Client: The target is an SH3 domain-containing protein from a Planctomycetaceae bacterium: MNIESARATCWYLALTIAVWFLADSVVEAQLVGSTAKLAKTVLLRVENDVVGQLDADTVVTIARVQGNWLWVQNAEGKAGWVQLADIKLPDATTNAPPAVSQVSQQNGYLIGWMGSVHATTLHEHIRLLSDLQKAQPREVESVIQRARLVSLQTKQLRELLESSSESSDRSIAEAKNLQELVAILRLVEAESETLQTMVLFPSSESRSKFEDAMRKTSDQLQRLARQGRAAQPEGTSD

The starting nanobody, numbered sequentially along its chain: DVQLVESGGGLVQPGGSLRLSCAASESIAGILKLAWYRQGPGEQRELVAVIFKGLTTGYADSVKGRFTISRDNAKNMVYLLMSNLRPEDTAVYYCNRNPNAPWGQGTQVTVSS

The predicted pose of the binder on its target:
């Protein structure tokens, strides 16, 4: 292996490690410290050895995430590694969104700005999952589960913003801005759906549909950012 | 948990058509992904088709162009329209949200001359 080939290999490994670290951070933020039920009876592992078994629907506490592996412990102190695919995903995140009445009373500009930052973050998370899949094409189930977590967060945010946009406390301009964010979040949902389809049924067609979904979302986020700059009050320094 | 009950299977000749139905006990409007699976004799269960809340669909290569998945949120139904059926499509067909959710009894499809 020559020096140029060794440097290219090192860059590839560094990018792969960085992508996995970022993906682990999102899973860790959602799962560590929480409890979850096992989706099926699983074997507990330490290193490569099976050290025990936990039955389906056993409640476990998630203490650590390492790639697709979760270090879990039940109430009796049985602990070991299980796969991310072996837990039941919650119907909602571990953090409930604020009550609709509380959100509708908040400043509409602040809600819109925070919503746009969050929508951009979710969009970028889908891009990172796509990059992870390209780097590690055999990690189908992990990518599917992570994309589903993005879909759940996106759905919760979209429903919250849609309810806020319909509040009688919103001006016409505020409601329009929130409705544009709702539309963008539907595009993020499509990104997640087309990513999952591409991973489950890889083809040039499914890849093209995913790339089109990513481009549509990127275009709309860019348009929203330009509209926000144009709508700022005169006399502000920006 | 949402319960899903499959129906519409039966015996059909090669080249024939059949429409499977999946009735949900609760609203499916909020369910992010619904899918059809099948399990042939002595085989592992395989994913056949998916449909998402946003109506994005995907199909296994073995059925692409012949099968169509759809969902009707108003009727709480998921459908699989199967056309140009082949003997290798013989299987028990299942509707589910994901592999970790409880499985129904399925509906038998048999394609023979």
């Amino acid at each position: 292996m020559n020096i140029e080939s060794a440097r290219a290999t090192c860059w590839y490994l560094a990018l792969t490690i960085a992508v996995w670290f970022l993906a682990d951070s999102v899973v860790e933020a959602q799962l560590v410290g929480s409890t979850a039920k096992l989706a099926k009876t699983v074997l507990l592992r330490v290193e490569n050895d099976v050290v025990g078994q936990l039955d389906a629907d056993t409640v476990v506490t998630i203490a650590r995430v390492q790639g697709n592996w979760l270090w879990v412990q039940n109430a009796e102190g049985k602990a070991g590694w299980v796969q991310l695919a072996d837990i039941k995903l919650p119907d909602a995140t571990t953090n409930a969104p604020p009550a609709v009445s509380q959100v509708s009373q908040q400043n509409g500009y602040l809600i819109g700005w925070m919503g746009s930052v969050h929508a951009t973050t979710l969009h970028e998370h889908i891009r990172l999952l796509s990059d992870l899949q390209k780097a590690q094409p055999r990690e189908v189930e992990s990518v599917i589960q992570r994309a589903r977590l993005v879909s759940l967060q996106t759905k919760q945010l979209r429903e919250l913003l849609e309810s806020s946009s319909e509040s009688s406390d919103r001006s016409i301009a505020e409601a329009k801005n929130l409705q544009e964010l709702v539309a963008i979040l539907r595009l993020v949902e499509a990104e997640s759906e087309t990513l999952q389809t591409m991973v489950l049924f890889p083809s040039s067609e499914s890849r093209s549909k995913f790339e089109d979904a990513m481009r549509k979302t990127s275009d709309q986020l860019q348009r929203l950012a330009r509209q926000g700059r144009a709508a700022q009050p005169e006399g502000t320094s920006d | 948990d949402v319960q899903l009950v499959e129906s519409g299977g039966g015996l059909v000749q090669p080249g024939g058509s059949l429409r499977l139905s999946c009735a949900a006990s609760e609203s499916i409007a909020g369910i992010l992904k619904l899918a059809w699976y099948r399990q042939g004799p002595g085989e592992q269960r395989e994913l056949v088709a998916v449909i998402f809340k946003g109506l994005t669909t995907g199909y296994a290569d073995s059925v692409k162009g012949r099968f169509t998945i759809s969902r009707d949120n108003a009727k709480n139904m998921v459908y699989l329209l199967m056309s140009n059926l082949r003997p290798e499509d013989t299987a028990v067909y299942y509707c589910n949200r994901n592999p970790n959710a409880p499985w129904g009894q399925g509906t038998q499809v048999t394609v023979s001359s």

Consultant: Every structure and outcome here is a model's prediction, not a laboratory measurement.

Client: The first candidate swaps F52R in the binder's CDR2. How does it fare?

Consultant: It comes out far behind in the prediction. Phe52 rests against target Glu193 and Gln196, whereas with arginine no reliable binding arrangement emerges. A flexible, charged chain is apparently no substitute for that ring.

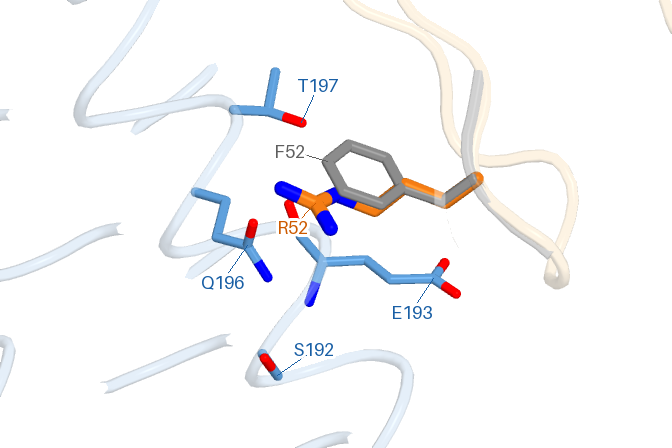
F52R overlaid on the parent's pose near Glu193 and Gln196, with the old side chain gray, the new orange and target residues blue. Here and below, any dashes link polar atoms that lie close in one sampled model; the text counts only contacts that most of the models share.

Client: What about G30E in CDR1 with G58T in CDR2?

Consultant: This is a much poorer predicted binder, with no dependable placement. Gly30 has no consistent partner, while Gly58 grazes target Thr197 and Phe201. Threonine may crowd that spot, but either swap could be responsible.

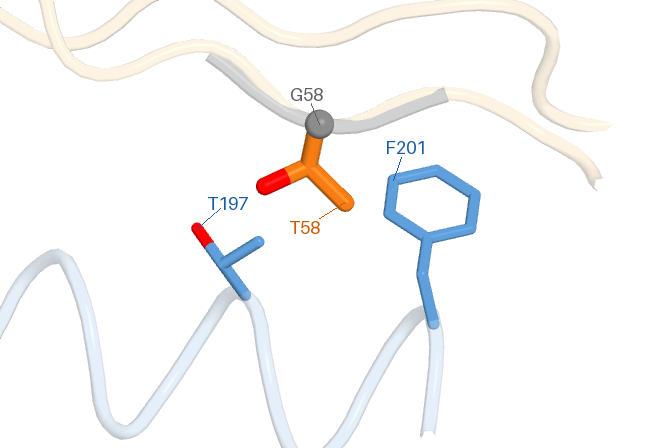
G58T on the parent's pose, beside target Thr197 and Phe201.

Client: And Y59G in CDR2?

Consultant: It is predicted to diminish binding sharply, leaving the docking uncertain. Tyr59 only brushes target Phe201, so contacts hardly explain this. Glycine may loosen the binder's own strand.

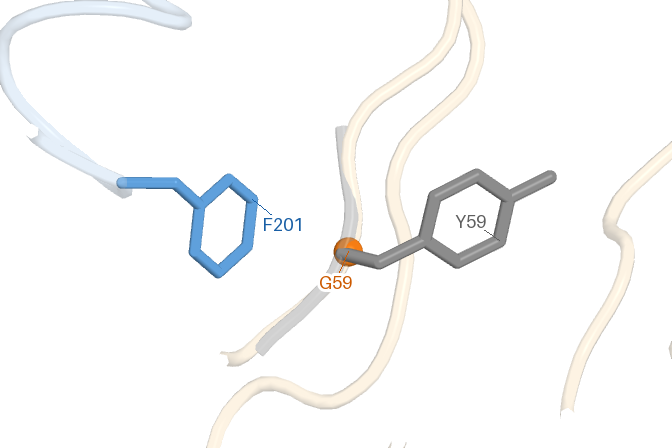
Y59G on the parent's pose, near target Phe201.

Client: F52Y together with T56L, also in CDR2?

Consultant: The pair falls far behind in the prediction and finds no convincing fit. Tyrosine adds a hydroxyl to the ring facing target Glu193 and Gln196; leucine removes Thr56's side-chain hydrogen bond to Glu193. Either could hurt.

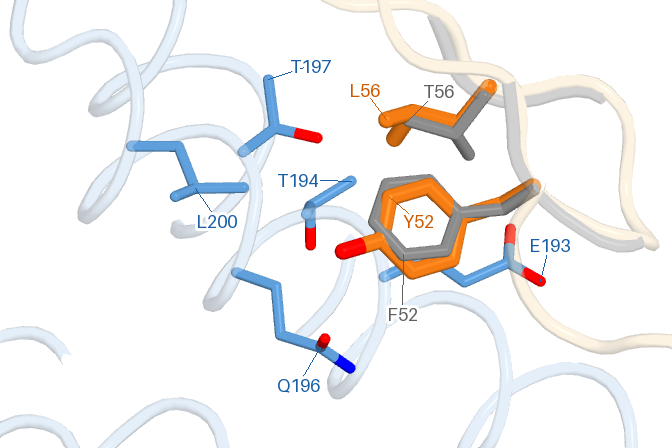
F52Y and T56L on the parent's pose, around target Glu193, Thr194 and Gln196.

Client: What does T56I do alone?

Consultant: Predicted binding drops steeply, and the placement becomes unreliable. Isoleucine is branched like threonine but lacks its hydroxyl, suggesting that the hydrogen bond to target Glu193 matters.

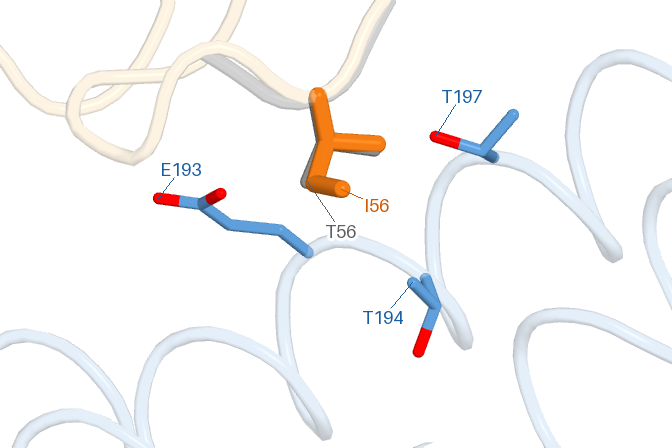
T56I on the parent's pose, with target Glu193, Thr194 and Thr197.

Client: G30A with K53R in CDR2?

Consultant: That is a poorer predicted binder. Ala30, like glycine, finds no lasting partner. Lys53 sits near the like-charged target Arg158; arginine keeps the positive charge and, as the binder shifts, merely skims target Glu141.

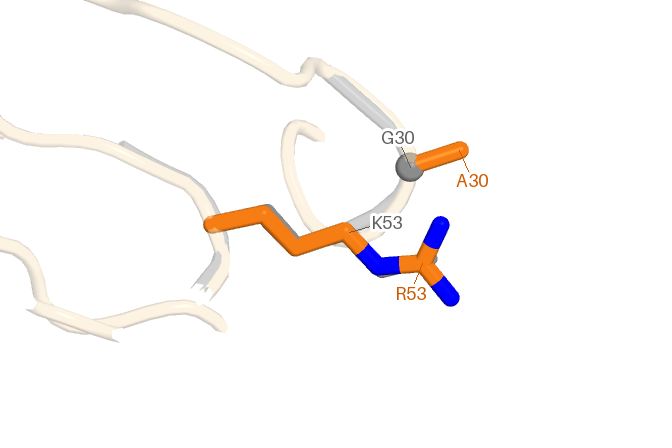
K53R and G30A, with the parent overlaid on the new pose and no target residue near enough to draw.

Client: G30L plus F52W?

Consultant: They come out far behind, without a credible predicted arrangement. Leucine replaces an unengaged glycine, and tryptophan may be too large for Phe52's place against target Glu193 and Gln196, though the effects can't be separated.

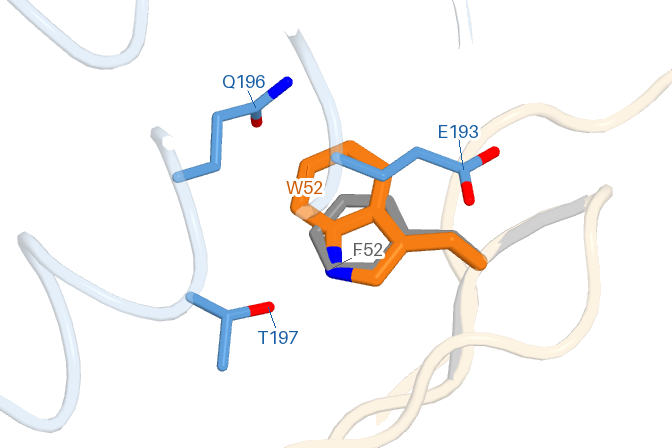
F52W on the parent's pose, facing target Glu193, Gln196 and Thr197.

Client: F52N with G58L?

Consultant: Together they are predicted to diminish binding greatly, and the docking is unresolved. Asparagine gives up the ring against target Glu193 and Gln196, while leucine adds bulk where Gly58 approaches Thr197 and Phe201. The starting design remains the parent.

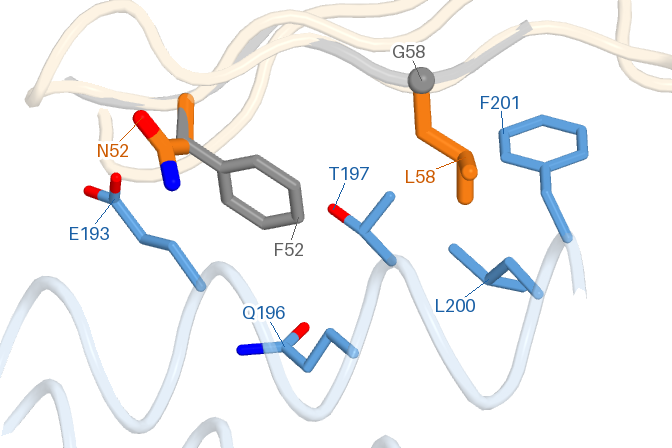
F52N and G58L on the parent's pose, among target Glu193, Gln196, Thr197 and Phe201.

Client: G30N and L32W, both in CDR1?

Consultant: This candidate comes out ahead in the prediction and becomes the parent. Leu32 leans on target Leu152; in a shifted pose, Trp32 lies against Arg148 and Gln196, whose long side chains plausibly suit a broad ring. Asn30 lightly meets target Asp91, and binder Val50 gains contact with target Leu200. Neither swap earns the credit alone.

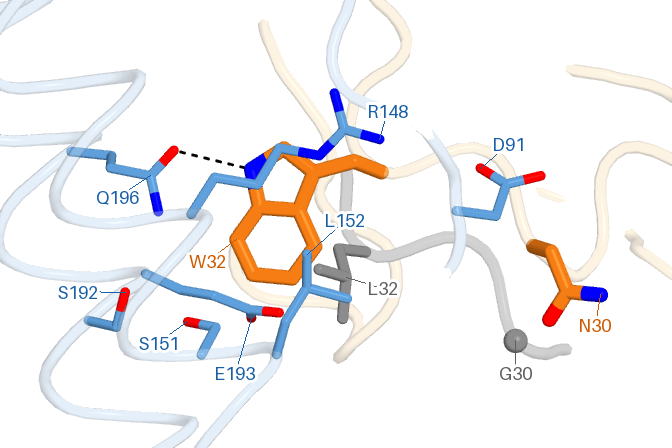
L32W and G30N, with target Asp91, Arg148, Leu152 and Gln196.

Client: K53E on that parent?

Consultant: It is predicted to boost binding, and it carries forward. In the parent's pose, Lys53 is close to target Lys155, and glutamate forms a salt bridge there. Turning repulsion into attraction is the likely reason.

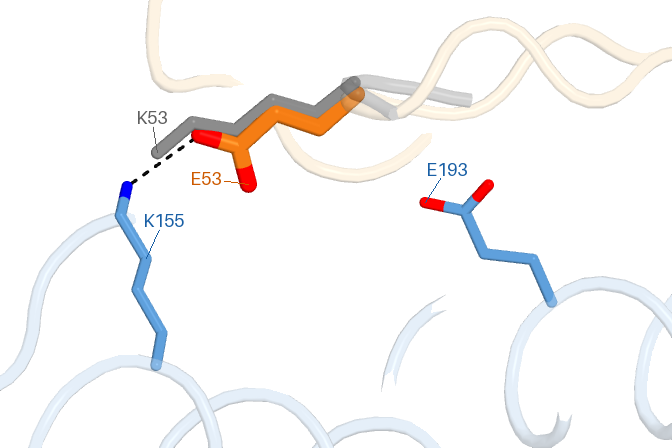
K53E beside target Lys155 and Glu193.

Client: L55R, T56I and Y59F in CDR2, with R97L in CDR3?

Consultant: The set is a poorer predicted binder, so the parent stays. Ile56 nestles against target Ala190, Glu193 and Thr194 but loses threonine's hydrogen bonding to Glu193. Leu97 forfeits Arg97's salt bridge with target Asp91. Positions 55 and 59 remain marginal contacts, so the lost polar pairings are the likelier cause.

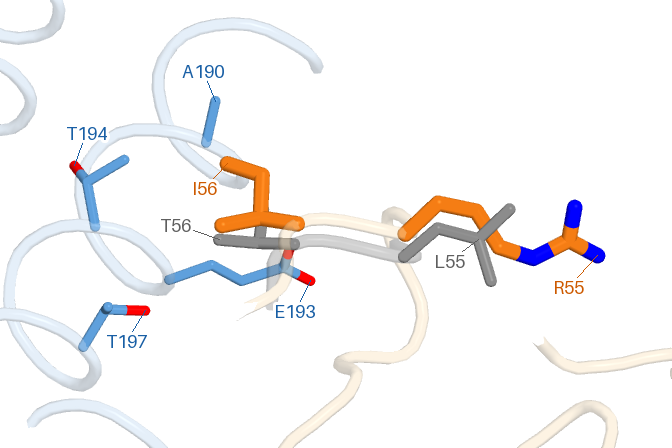
T56I and L55R near target Ala190, Glu193 and Thr194.

Client: K33M in CDR1, L55F, and P99R and A101G in CDR3?

Consultant: These yield a better predicted binder, the new parent. Pro99 just reaches target Glu141, whereas Arg99 forms a salt bridge with it. Met33 and Gly101 acquire faint contacts with target Leu200 and Lys88, respectively, and Phe55, like leucine, grazes Glu193. Binder Asp1 switches its salt bridge from target Lys88 to Lys37, while binder Glu53 and Thr56 settle against Lys155 and Thr194. Arg99 may contribute, but it isn't isolated.

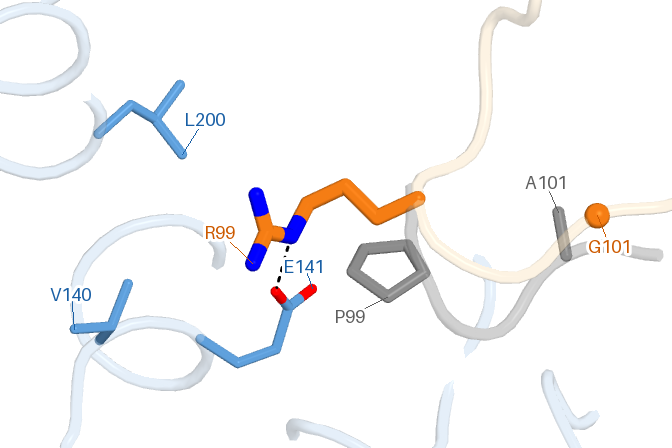
P99R and A101G, with target Val140, Glu141 and Leu200.

Client: I31S in CDR1 with Y59M?

Consultant: The pair comes out ahead in the prediction and is kept. Positions 31 and 59 still only brush target Asp91 and Phe201, so direct contacts explain little. Elsewhere, binder Asn98 gains a hydrogen bond to Asp91 and Asn100 meets target Lys88, while Trp32 leaves target Gln196 and Thr56 leaves Thr194. The benefit may be indirect.

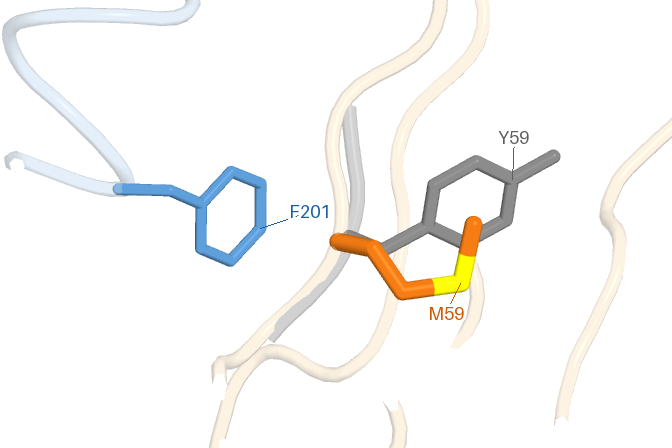
Y59M next to target Phe201.

Client: N30F with S31R?

Consultant: Predicted binding is greatly diminished. Phe30 trades Asn30's hydrogen bond to the target Ala92 backbone for contact with Thr93. Arg31 gains a salt bridge with target Asp91, but the binder loses Asn98's bond to Asp91, Asn100's contact with Lys88 and Trp32's with Ile144. The bulkier pair probably disturbs its neighbors.

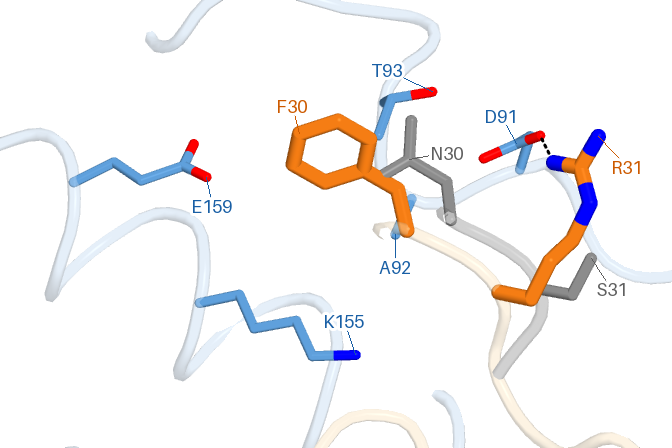
N30F and S31R around target Asp91, Ala92 and Thr93.

Client: Which design is best overall?

Consultant: The one combining G30N, I31S, L32W, K33M, K53E, L55F, Y59M, P99R and A101G. It is a far better predicted binder than the start, with a confidently modelled interface: DVQLVESGGGLVQPGGSLRLSCAASESIANSWMLAWYRQGPGEQRELVAVIFEGFTTGMADSVKGRFTISRDNAKNMVYLLMSNLRPEDTAVYYCNRNRNGPWGQGTQVTVSS

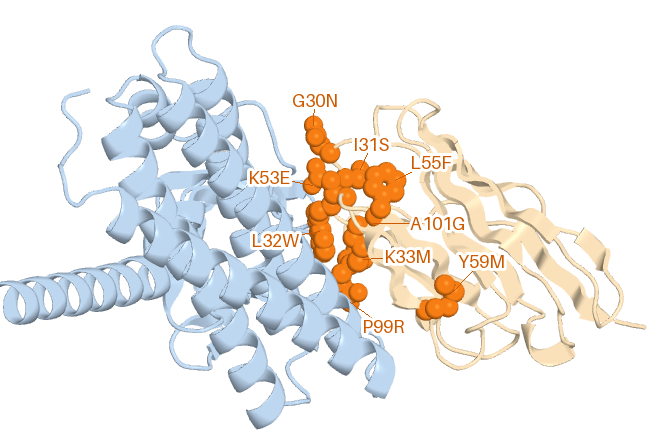
The final complex, target pale blue and binder pale orange, with side chains that differ from the start as orange spheres.

Client: So what does this target want?

Consultant: The predictions favor Phe52 against the target helix bearing Glu193 and Gln196, with Thr56's hydroxyl and the backbone at binder positions 54 and 56 hydrogen-bonding to Glu193. The binder's nonpolar Leu47, Val50 and Ala60 cover target Phe201, and Trp32 lies against Ile144 and Arg148.

Around these, they favor complementary charges: binder Glu53 with target Lys155, Arg97 with Asp91, Arg99 with Glu141, Lys64 with Glu205 and Asp1 with Lys37. Small polar side chains suit the target's Asp91–Ala92 loop, as binder Asn30 and Asn98 illustrate.

They disfavor arginine at binder position 52, a nonpolar residue at 56, a positive charge at 53 and glycine at 59. Other replacements for Phe52, enlarging Gly58 and bulk at 30 and 31 also look risky, though those appear only in combinations.